Scientist: What surface does this antibody Fv cover on its target, a putative HTH-domain transcriptional regulator from Halapricum desulfuricans?

The target is: MAESTVSQRGWELVAEHDGMALVLGAIVELDPAESYTRAELADAAGMSLKDLYLSETITALTDIGLLDRDESDGEVTYAIDDDSPVYERAVGFEQALTE

The starting design is: VH: EVQLVESGGGLVQPGGSLRLSCAASGFYITNYVLNWVRQAPGKGLEWVGEIKYKNYGYTTHYAESVKGRFTISRDDSKNSLYLQMNSLKTEDTAVYYCARSPAPKKSKRSSNGYFAPWGQGTTVTVSS VL: DIVMTQTPLSLSVTPGQPASISCKSSQSLLDSYGRNLLNWVLQKPGQSPQRLIYEASNRDSGVPDRFSGSGSGTDFTLKISRVEAEDVGVYYCMQYYSGVTFGQGTKLEIK

The predicted pose of the binder on its target:
């Protein structure tokens, strides 16, 4: 089994991508029934679109299966995979930090 | 593993009140619509009502047969759903189940979260 | 409310033979993304309901492949290719397109 970026340390993924914590925090607050453009994800995370792009955070989240990329309407959108273990754990982590 | 466990059932006289609980484990209820479903003895399944999640303002909807008498609530911090039943009638006698559903996705993605799992239910008997 | 009509309401089958249950909705359950918002649920004697099929045709994990769901829009079918003794119980279709409603149930018995 290769020691992929996913298998080495999950927190390394957060550390390696500027803004990952902001994007994850936004994803747990966003409606998982909706689909989002990159600009909408940047706005929700409090990041510029340029910074989101340069961090490669969307690509990383898509690679681990938390986001699903869709091009069917002539514009790229991302759906949240709320069935994923990562999503479930992120929601739980956020709840544990709130009273 | 993903579970829903109903509790709080019992024997109550007509006109009485009872509060049911549904505890979720193995998942967080935060972004699920939550439902109550009941089954009277020897009868089929009947939807009772729902409560939506935060993004939809926690709004509730009820079957006509229970409207005004039943109140659904949730406590996301306790991962729990509740059913307050007032002015109970003999026809409210049933096994009560809770169930989850995501909101329908506005994408092509399938979801396997609709009405699974089912718990064992909790029995409410309304009798003199 | 969307009315769900199941036929037959009762079915007696010799072990090893096929069974077929029909579910018809009063309006289309097909959403704009191509999903049919219908589940099939089995309640075995003395047990809680359990989901068999979601979105009309997707088998749940652990459901034997002798169960298959098909149909679209208003007409849906659950098929069991070879009925076994463990398949006895009441089968419900249910829709979650608009509100939630259940069919009346189909009781499957072994001859």
């Amino acid at each position: 089994m290769a020691e992929s970026t996913v298998s080495q340390r999950g927190w390394e993924l957060v550390a390696e991508h500027d803004g990952m914590a902001l994007v994850l925090g936004a994803i747990v607050e966003l409606d998982p029934a909706e689909s989002y453009t990159r600009a909408e994800l940047a706005d929700a995370a409090g990041m510029s679109l340029k910074d989101l792009y340069l961090s490669e955070t969307i690509t990383a989240l898509t690679d681990i299966g938390l986001l699903d990329r869709d091009e069917s309407d002539g514009e790229v959108t991302y759906a949240i995979d709320d069935d994923s273990p990562v999503y479930e754990r992120a929601v739980g982590f956020e709840q544990a930090l709130t009273e | 593993e993903v579970q829903l466990v109903e509790s709080g059932g019992g024997l109550v006289q007509p006109g009485g009140s009872l509060r049911l609980s549904c505890a979720a484990s193995g998942f967080y209820i935060t972004n699920y619509v939550l439902n109550w479903v009941r089954q009277a003895p020897g009868k089929g399944l009947e939807w009772v009502g729902e409560i939506k999640y935060k993004n939809y303002g926690y709004t509730t909807h009820y079957a006509e047969s229970v409207k005004g008498r039943f109140t659904i609530s949730r406590d996301d911090s306790k991962n729990s759903l509740y059913l307050q039943m007032n002015s109970l009638k003999t026809e409210d006698t049933a096994v009560y189940y809770c169930a989850r559903s995501p909101a329908p996705k506005k994408s092509k993605r399938s979801s396997n979260g609709y009405f699974a799992p089912w718990g064992q239910g909790t029995t409410v008997t309304v009798s003199s | 409310d969307i009315v769900m009509t199941q036929t037959p309401l009762s079915l007696s089958v010799t072990p090893g033979q096929p069974a077929s249950i029909s579910c018809k909705s009063s309006q289309s359950l097909l959403d704009s993304y191509g999903r049919n918002l219908l589940n099939w649920v089995l309640q075995k004697p003395g047990q809680s309901p359990q989901r068999l099929i979601y979105e009309a045709s997707n088998r749940d994990s652990g459901v034997p492949d002798r169960f298959s769901g098909s149909g679209s829009g208003t007409d849906f079918t659950l098929k069991i290719s070879r009925v076994e003794a463990e398949d006895v119980g009441v089968y419900y279709c249910m829709q979650y397109y608009s509100g939630v409603t259940f069919g009346q149930g189909t009781k499957l018995e072994i001859k």

Colleague: It covers a patch of helices, loops and strand residues, reaching them with the three CDR loops of VH. Numbering runs sequentially along each chain. All structures and effects here come from a structural model, so they are plausible predictions that no measurement has confirmed.

Scientist: What happens with VH Y32R+Y56R+S107R?

Colleague: Predicted binding is stronger, and all three mutations are carried forward. In CDR-H1, Y32 has no steady contact, whereas R32 forms salt bridges with target D82 and E88. In CDR-H2, R56 trades the tyrosine's hydrogen bond and packing with target D31 for salt bridges to D31 and E34. In CDR-H3, S107 only grazes the surface, while R107 lies against target A79 and pairs with D68 and D81. VH K54 loses its bridge to target E29. Matching positive side chains to acidic patches probably explains the gain, but no single arginine can take the credit.

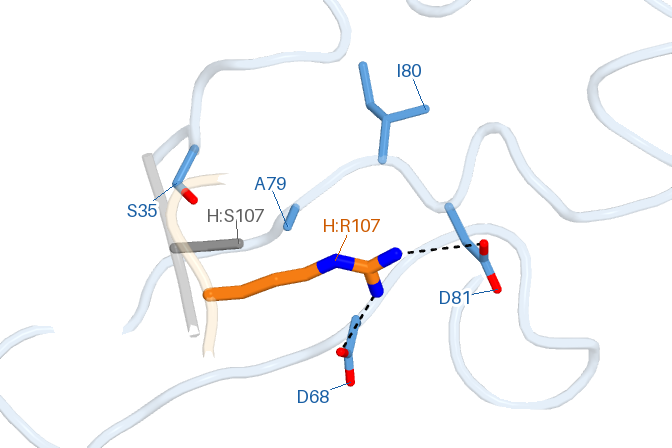
VH S107R is shown near target D68, A79 and D81, with the old side chain gray, the new one orange and target residues blue. Only one of the repeated predictions is pictured each time, with dashes for its possible hydrogen bonds; the text follows the consensus of the predictions, so the two can differ.

Scientist: How about VH N31H, in CDR-H1?

Colleague: It is predicted to be tolerated, without a gain, so N31 stays. Both side chains hydrogen-bond to target Y87 and the V28 backbone, and both rest against P32. Histidine adds packing with target V28, while VH N112 loses a backbone hydrogen bond to target D83. The two residues seem to do much the same job.

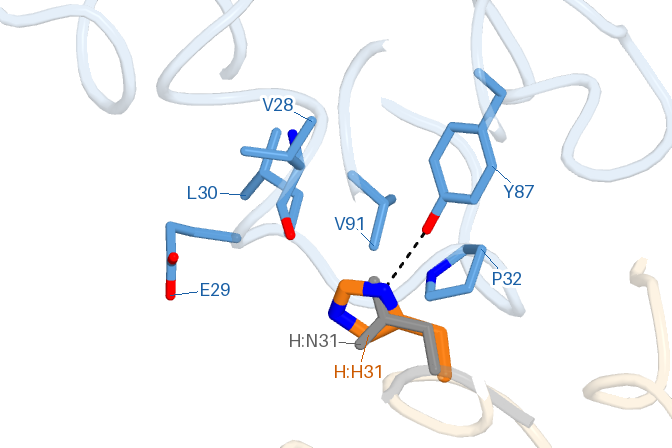
VH N31H is shown with target V28, P32 and Y87.

Scientist: And VH N55R+R56F+R109K?

Colleague: That is expected to hurt badly. In the best design so far, VH N55 hydrogen-bonds to the backbone of target E29, VH R56 pairs with target D31 and E34, and VH R109 pairs with target D68. The mutant cannot be placed reliably on the target, so its contacts are unknown. Phenylalanine cannot form salt bridges, which may contribute, but the three effects are inseparable.

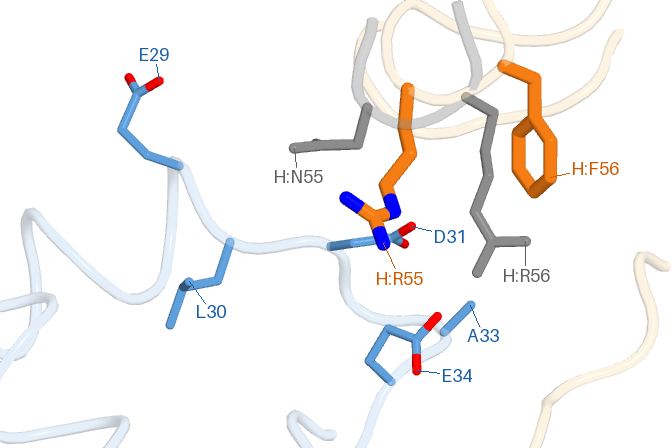
VH N55R and R56F appear beside target E29, D31 and E34.

Scientist: What does VH N55L+R107E+R109Y do?

Colleague: Predicted binding is much weaker. VH L55 packs against target L30 and D31 but lacks the hydrogen bond to E29. VH E107 gives up the bridges to target D68 and D81 and, despite a hydrogen bond to T77, sits near the like charge of D70. VH Y109 loses its grip on target D68 and finds no steady partner. Making CDR-H3 less positive beside these aspartates is a likely cause, though no mutation is isolated.

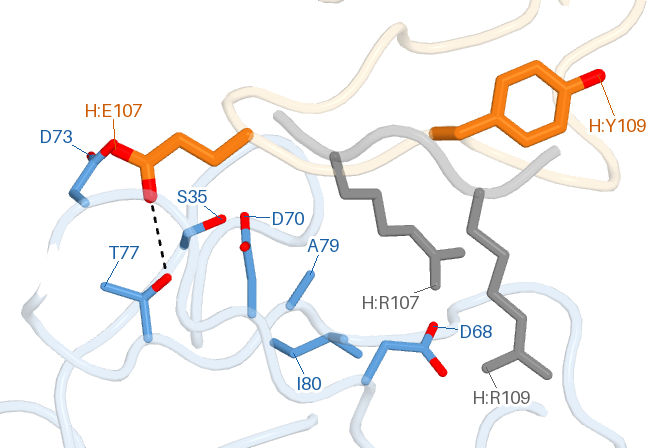
VH R107E and R109Y are drawn with target S35, D68, D70 and T77.

Scientist: What about VH T30P, in CDR-H1?

Colleague: It is predicted to be damaging. Threonine touches target V91 and hydrogen-bonds to Q95 on the same helix. Proline packs against both but has no hydroxyl for that bond. Contacts also shift in CDR-H3, where R107 loses its bridge to target D81, and extra packing on target P32 and A33 apparently fails to compensate.

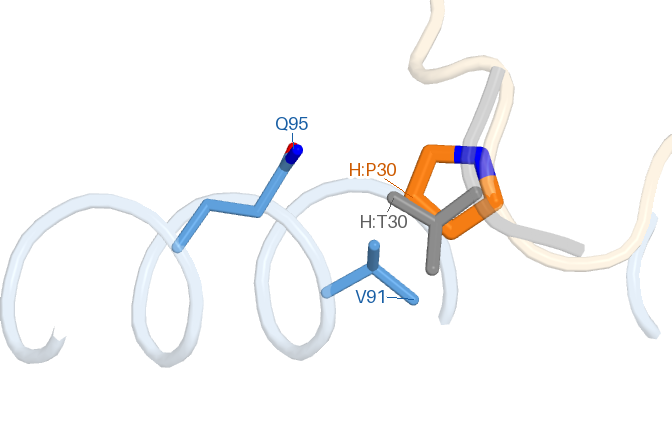
VH T30P is shown beside target V91 and Q95.

Scientist: How does VH N31D+R32K+Y53F fare?

Colleague: This design is expected to bind far more weakly. It has no trustworthy pose, so only the old contacts offer clues. VH N31D brings negative charge to a site facing the backbone of target V28. VH R32K keeps the charge but removes the guanidinium that spans target D82 and E88, and VH Y53F removes the hydroxyl available to target D31. Any of these could matter.

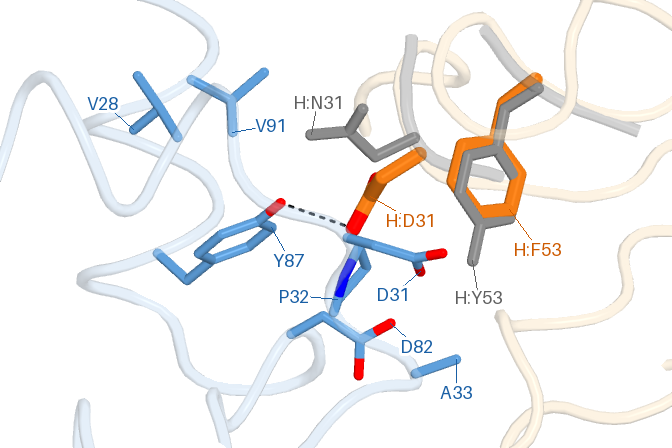
VH N31D and Y53F appear with target V28, D31, P32 and Y87.

Scientist: And VH R32E alone?

Colleague: The prediction is that it hurts severely. The salt bridges to target D82 and E88 vanish, along with a hydrogen bond to the D82 backbone, and glutamate makes no lasting contact. VH N31 also loses its bond to target V28, and VH Y53 its packing on target P32. Repulsion between carboxylates probably unsettles this part of the interface.

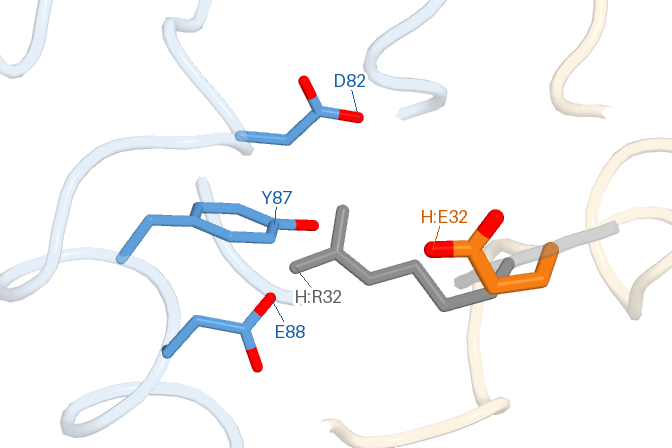
VH R32E is drawn near target D82, Y87 and E88.

Scientist: What comes of VH P102K, in CDR-H3?

Colleague: It is predicted to be advantageous and joins the best design so far. Proline merely brushes target D82, whereas lysine forms salt bridges with both D82 and D83. VH R107 shifts too, exchanging its bridge to target D81 for hydrogen bonds to S35 and the D68 backbone. The gain plausibly comes from a long, positive side chain reaching this acidic loop.

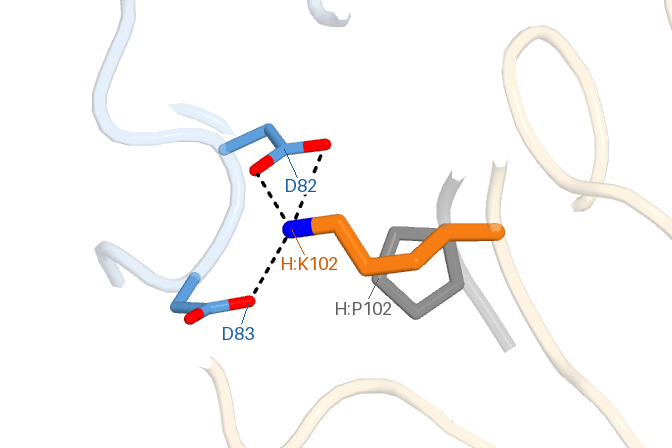
VH P102K is shown with target D82 and D83.

Scientist: With that lysine present, what does VH N31H do?

Colleague: Predicted binding is essentially unchanged, and N31 is retained. Histidine again preserves the bonds to target V28 and Y87 and adds packing on V28, while VH R107 loses a hydrogen bond to the backbone of target T77.

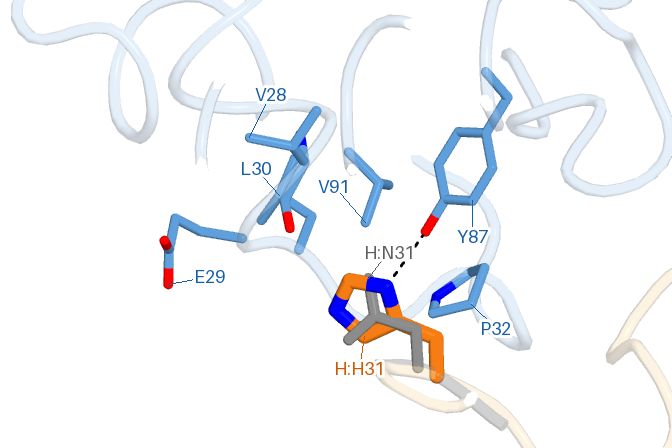
VH N31H appears among target V28, P32 and Y87.

Scientist: How about VH K105T, in CDR-H3?

Colleague: It is expected to help, and is carried forward. Lysine bridges to target D82 and hydrogen-bonds to the backbones of P32 and I80, while threonine hardly reaches the target. Meanwhile VH R107 drops its hydrogen bonds to target S35, D68 and T77, packs against D68 and D81, and regains the D81 salt bridge. Removing a nearby positive charge may let that arginine settle better, but the contacts do not clearly explain the gain.

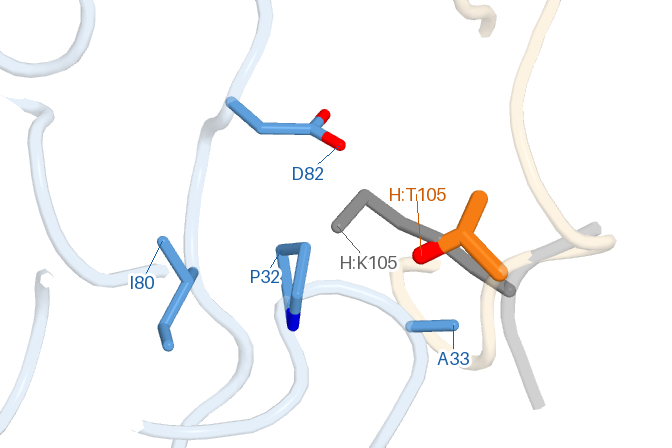
VH K105T is drawn with target P32, A33, I80 and D82.

Scientist: What is the effect of VH K102Y?

Colleague: Predicted binding is far weaker than for the best design so far. Tyrosine still lies against target D82 and hydrogen-bonds to D83, but both salt bridges are gone. VH R107 also swaps its bridge with target D68 for one with D82. Since lysine outperforms both proline and tyrosine, charge seems to be what counts here.

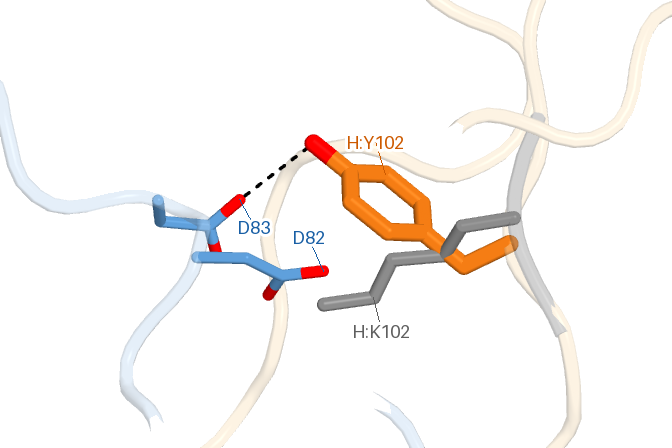
VH K102Y is shown next to target D82 and D83.

Scientist: And VH Y28F, in CDR-H1?

Colleague: That is predicted to be neutral, so Y28 remains. Either ring rests on target V91, G92 and Q95, and the binder's backbone keeps its hydrogen bond to target E88. The hydroxyl appears dispensable.

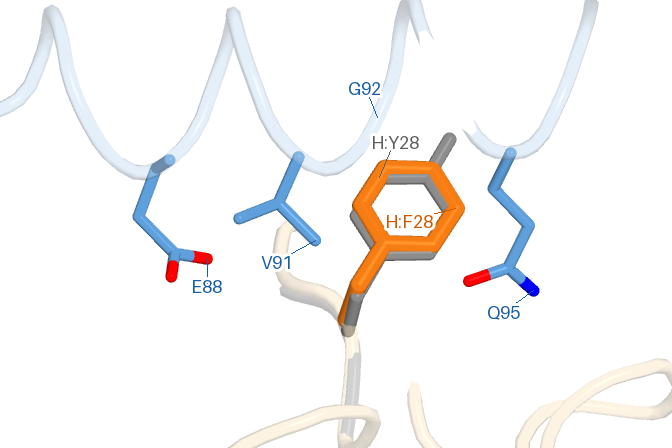
VH Y28F appears with target E88, V91, G92 and Q95.

Scientist: What happens with VH K106Y, in CDR-H3?

Colleague: It is predicted to be highly damaging. Lysine lies along target E34 and S35, pairs with E34, and makes a backbone-to-backbone hydrogen bond with A33. Tyrosine only skims these residues, and VH R107 and K108 lose packing against target D68 and D70, respectively. The lysine may therefore hold this stretch of the loop in place.

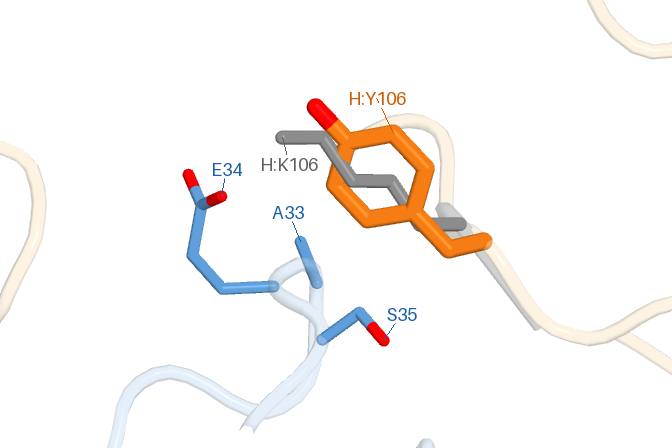
VH K106Y is drawn beside target A33, E34 and S35.

Scientist: How does VH T30S fare?

Colleague: It is expected to make little difference, and T30 stays. Serine loses the packing against target V91 but keeps the hydrogen bond to Q95, suggesting that threonine's methyl group contributes little.

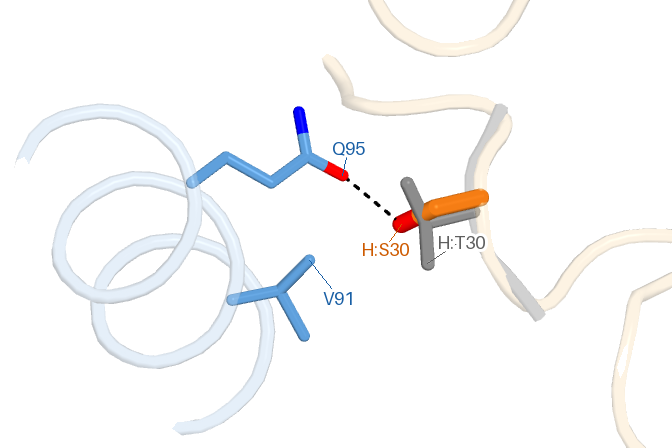
VH T30S is shown with target V91 and Q95.

Scientist: And VH T30D?

Colleague: Predicted binding is weaker. Aspartate keeps the packing against target V91 but loses the bond to Q95. Together with proline and serine, this points to the hydroxyl as the useful feature, since it can donate a hydrogen bond and a carboxylate cannot.

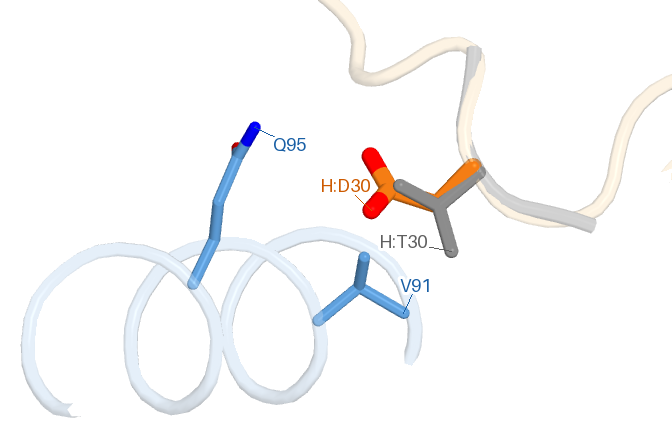
VH T30D appears near target V91 and Q95.

Scientist: Which design is best overall?

Colleague: The one with VH Y32R+Y56R+P102K+K105T+S107R and an unchanged VL. Its predicted binding is much stronger than that of the starting design, and its interface is modelled with confidence.

Its sequence is: VH: EVQLVESGGGLVQPGGSLRLSCAASGFYITNRVLNWVRQAPGKGLEWVGEIKYKNRGYTTHYAESVKGRFTISRDDSKNSLYLQMNSLKTEDTAVYYCARSKAPTKRKRSSNGYFAPWGQGTTVTVSS VL: DIVMTQTPLSLSVTPGQPASISCKSSQSLLDSYGRNLLNWVLQKPGQSPQRLIYEASNRDSGVPDRFSGSGSGTDFTLKISRVEAEDVGVYYCMQYYSGVTFGQGTKLEIK

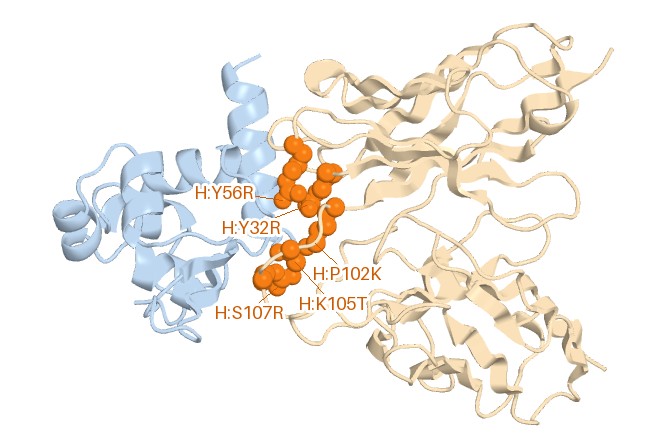
The whole final complex is shown with the target pale blue, the binder pale orange and side chains that differ from the start as orange spheres.

Scientist: So what does this target want from a binder?

Colleague: The predictions favor long, positive side chains placed against its acidic clusters. VH R32 meets target D82 and E88, VH K102 meets target D82 and D83, and VH K106 meets target E34, each supported by a single mutation. VH R56, at target D31 and E34, and VH R107 and R109, around target D68, fit the pattern, although their evidence comes only from combined mutations.

Beside these charges, the favored design has an aromatic ring at VH 28 and a small hydroxyl-bearing residue at VH 30, both against the helix carrying target V91 and Q95. Asparagine or histidine at VH 31 supplies hydrogen bonds to target V28 and Y87.

The predictions argue against acidic residues facing the acidic clusters, tyrosine in place of VH K102 or K106, and losing the hydroxyl at VH 30. Placement seems to matter more than total charge, because at VH 105 they favor a threonine that scarcely meets the target over a salt-bridging lysine.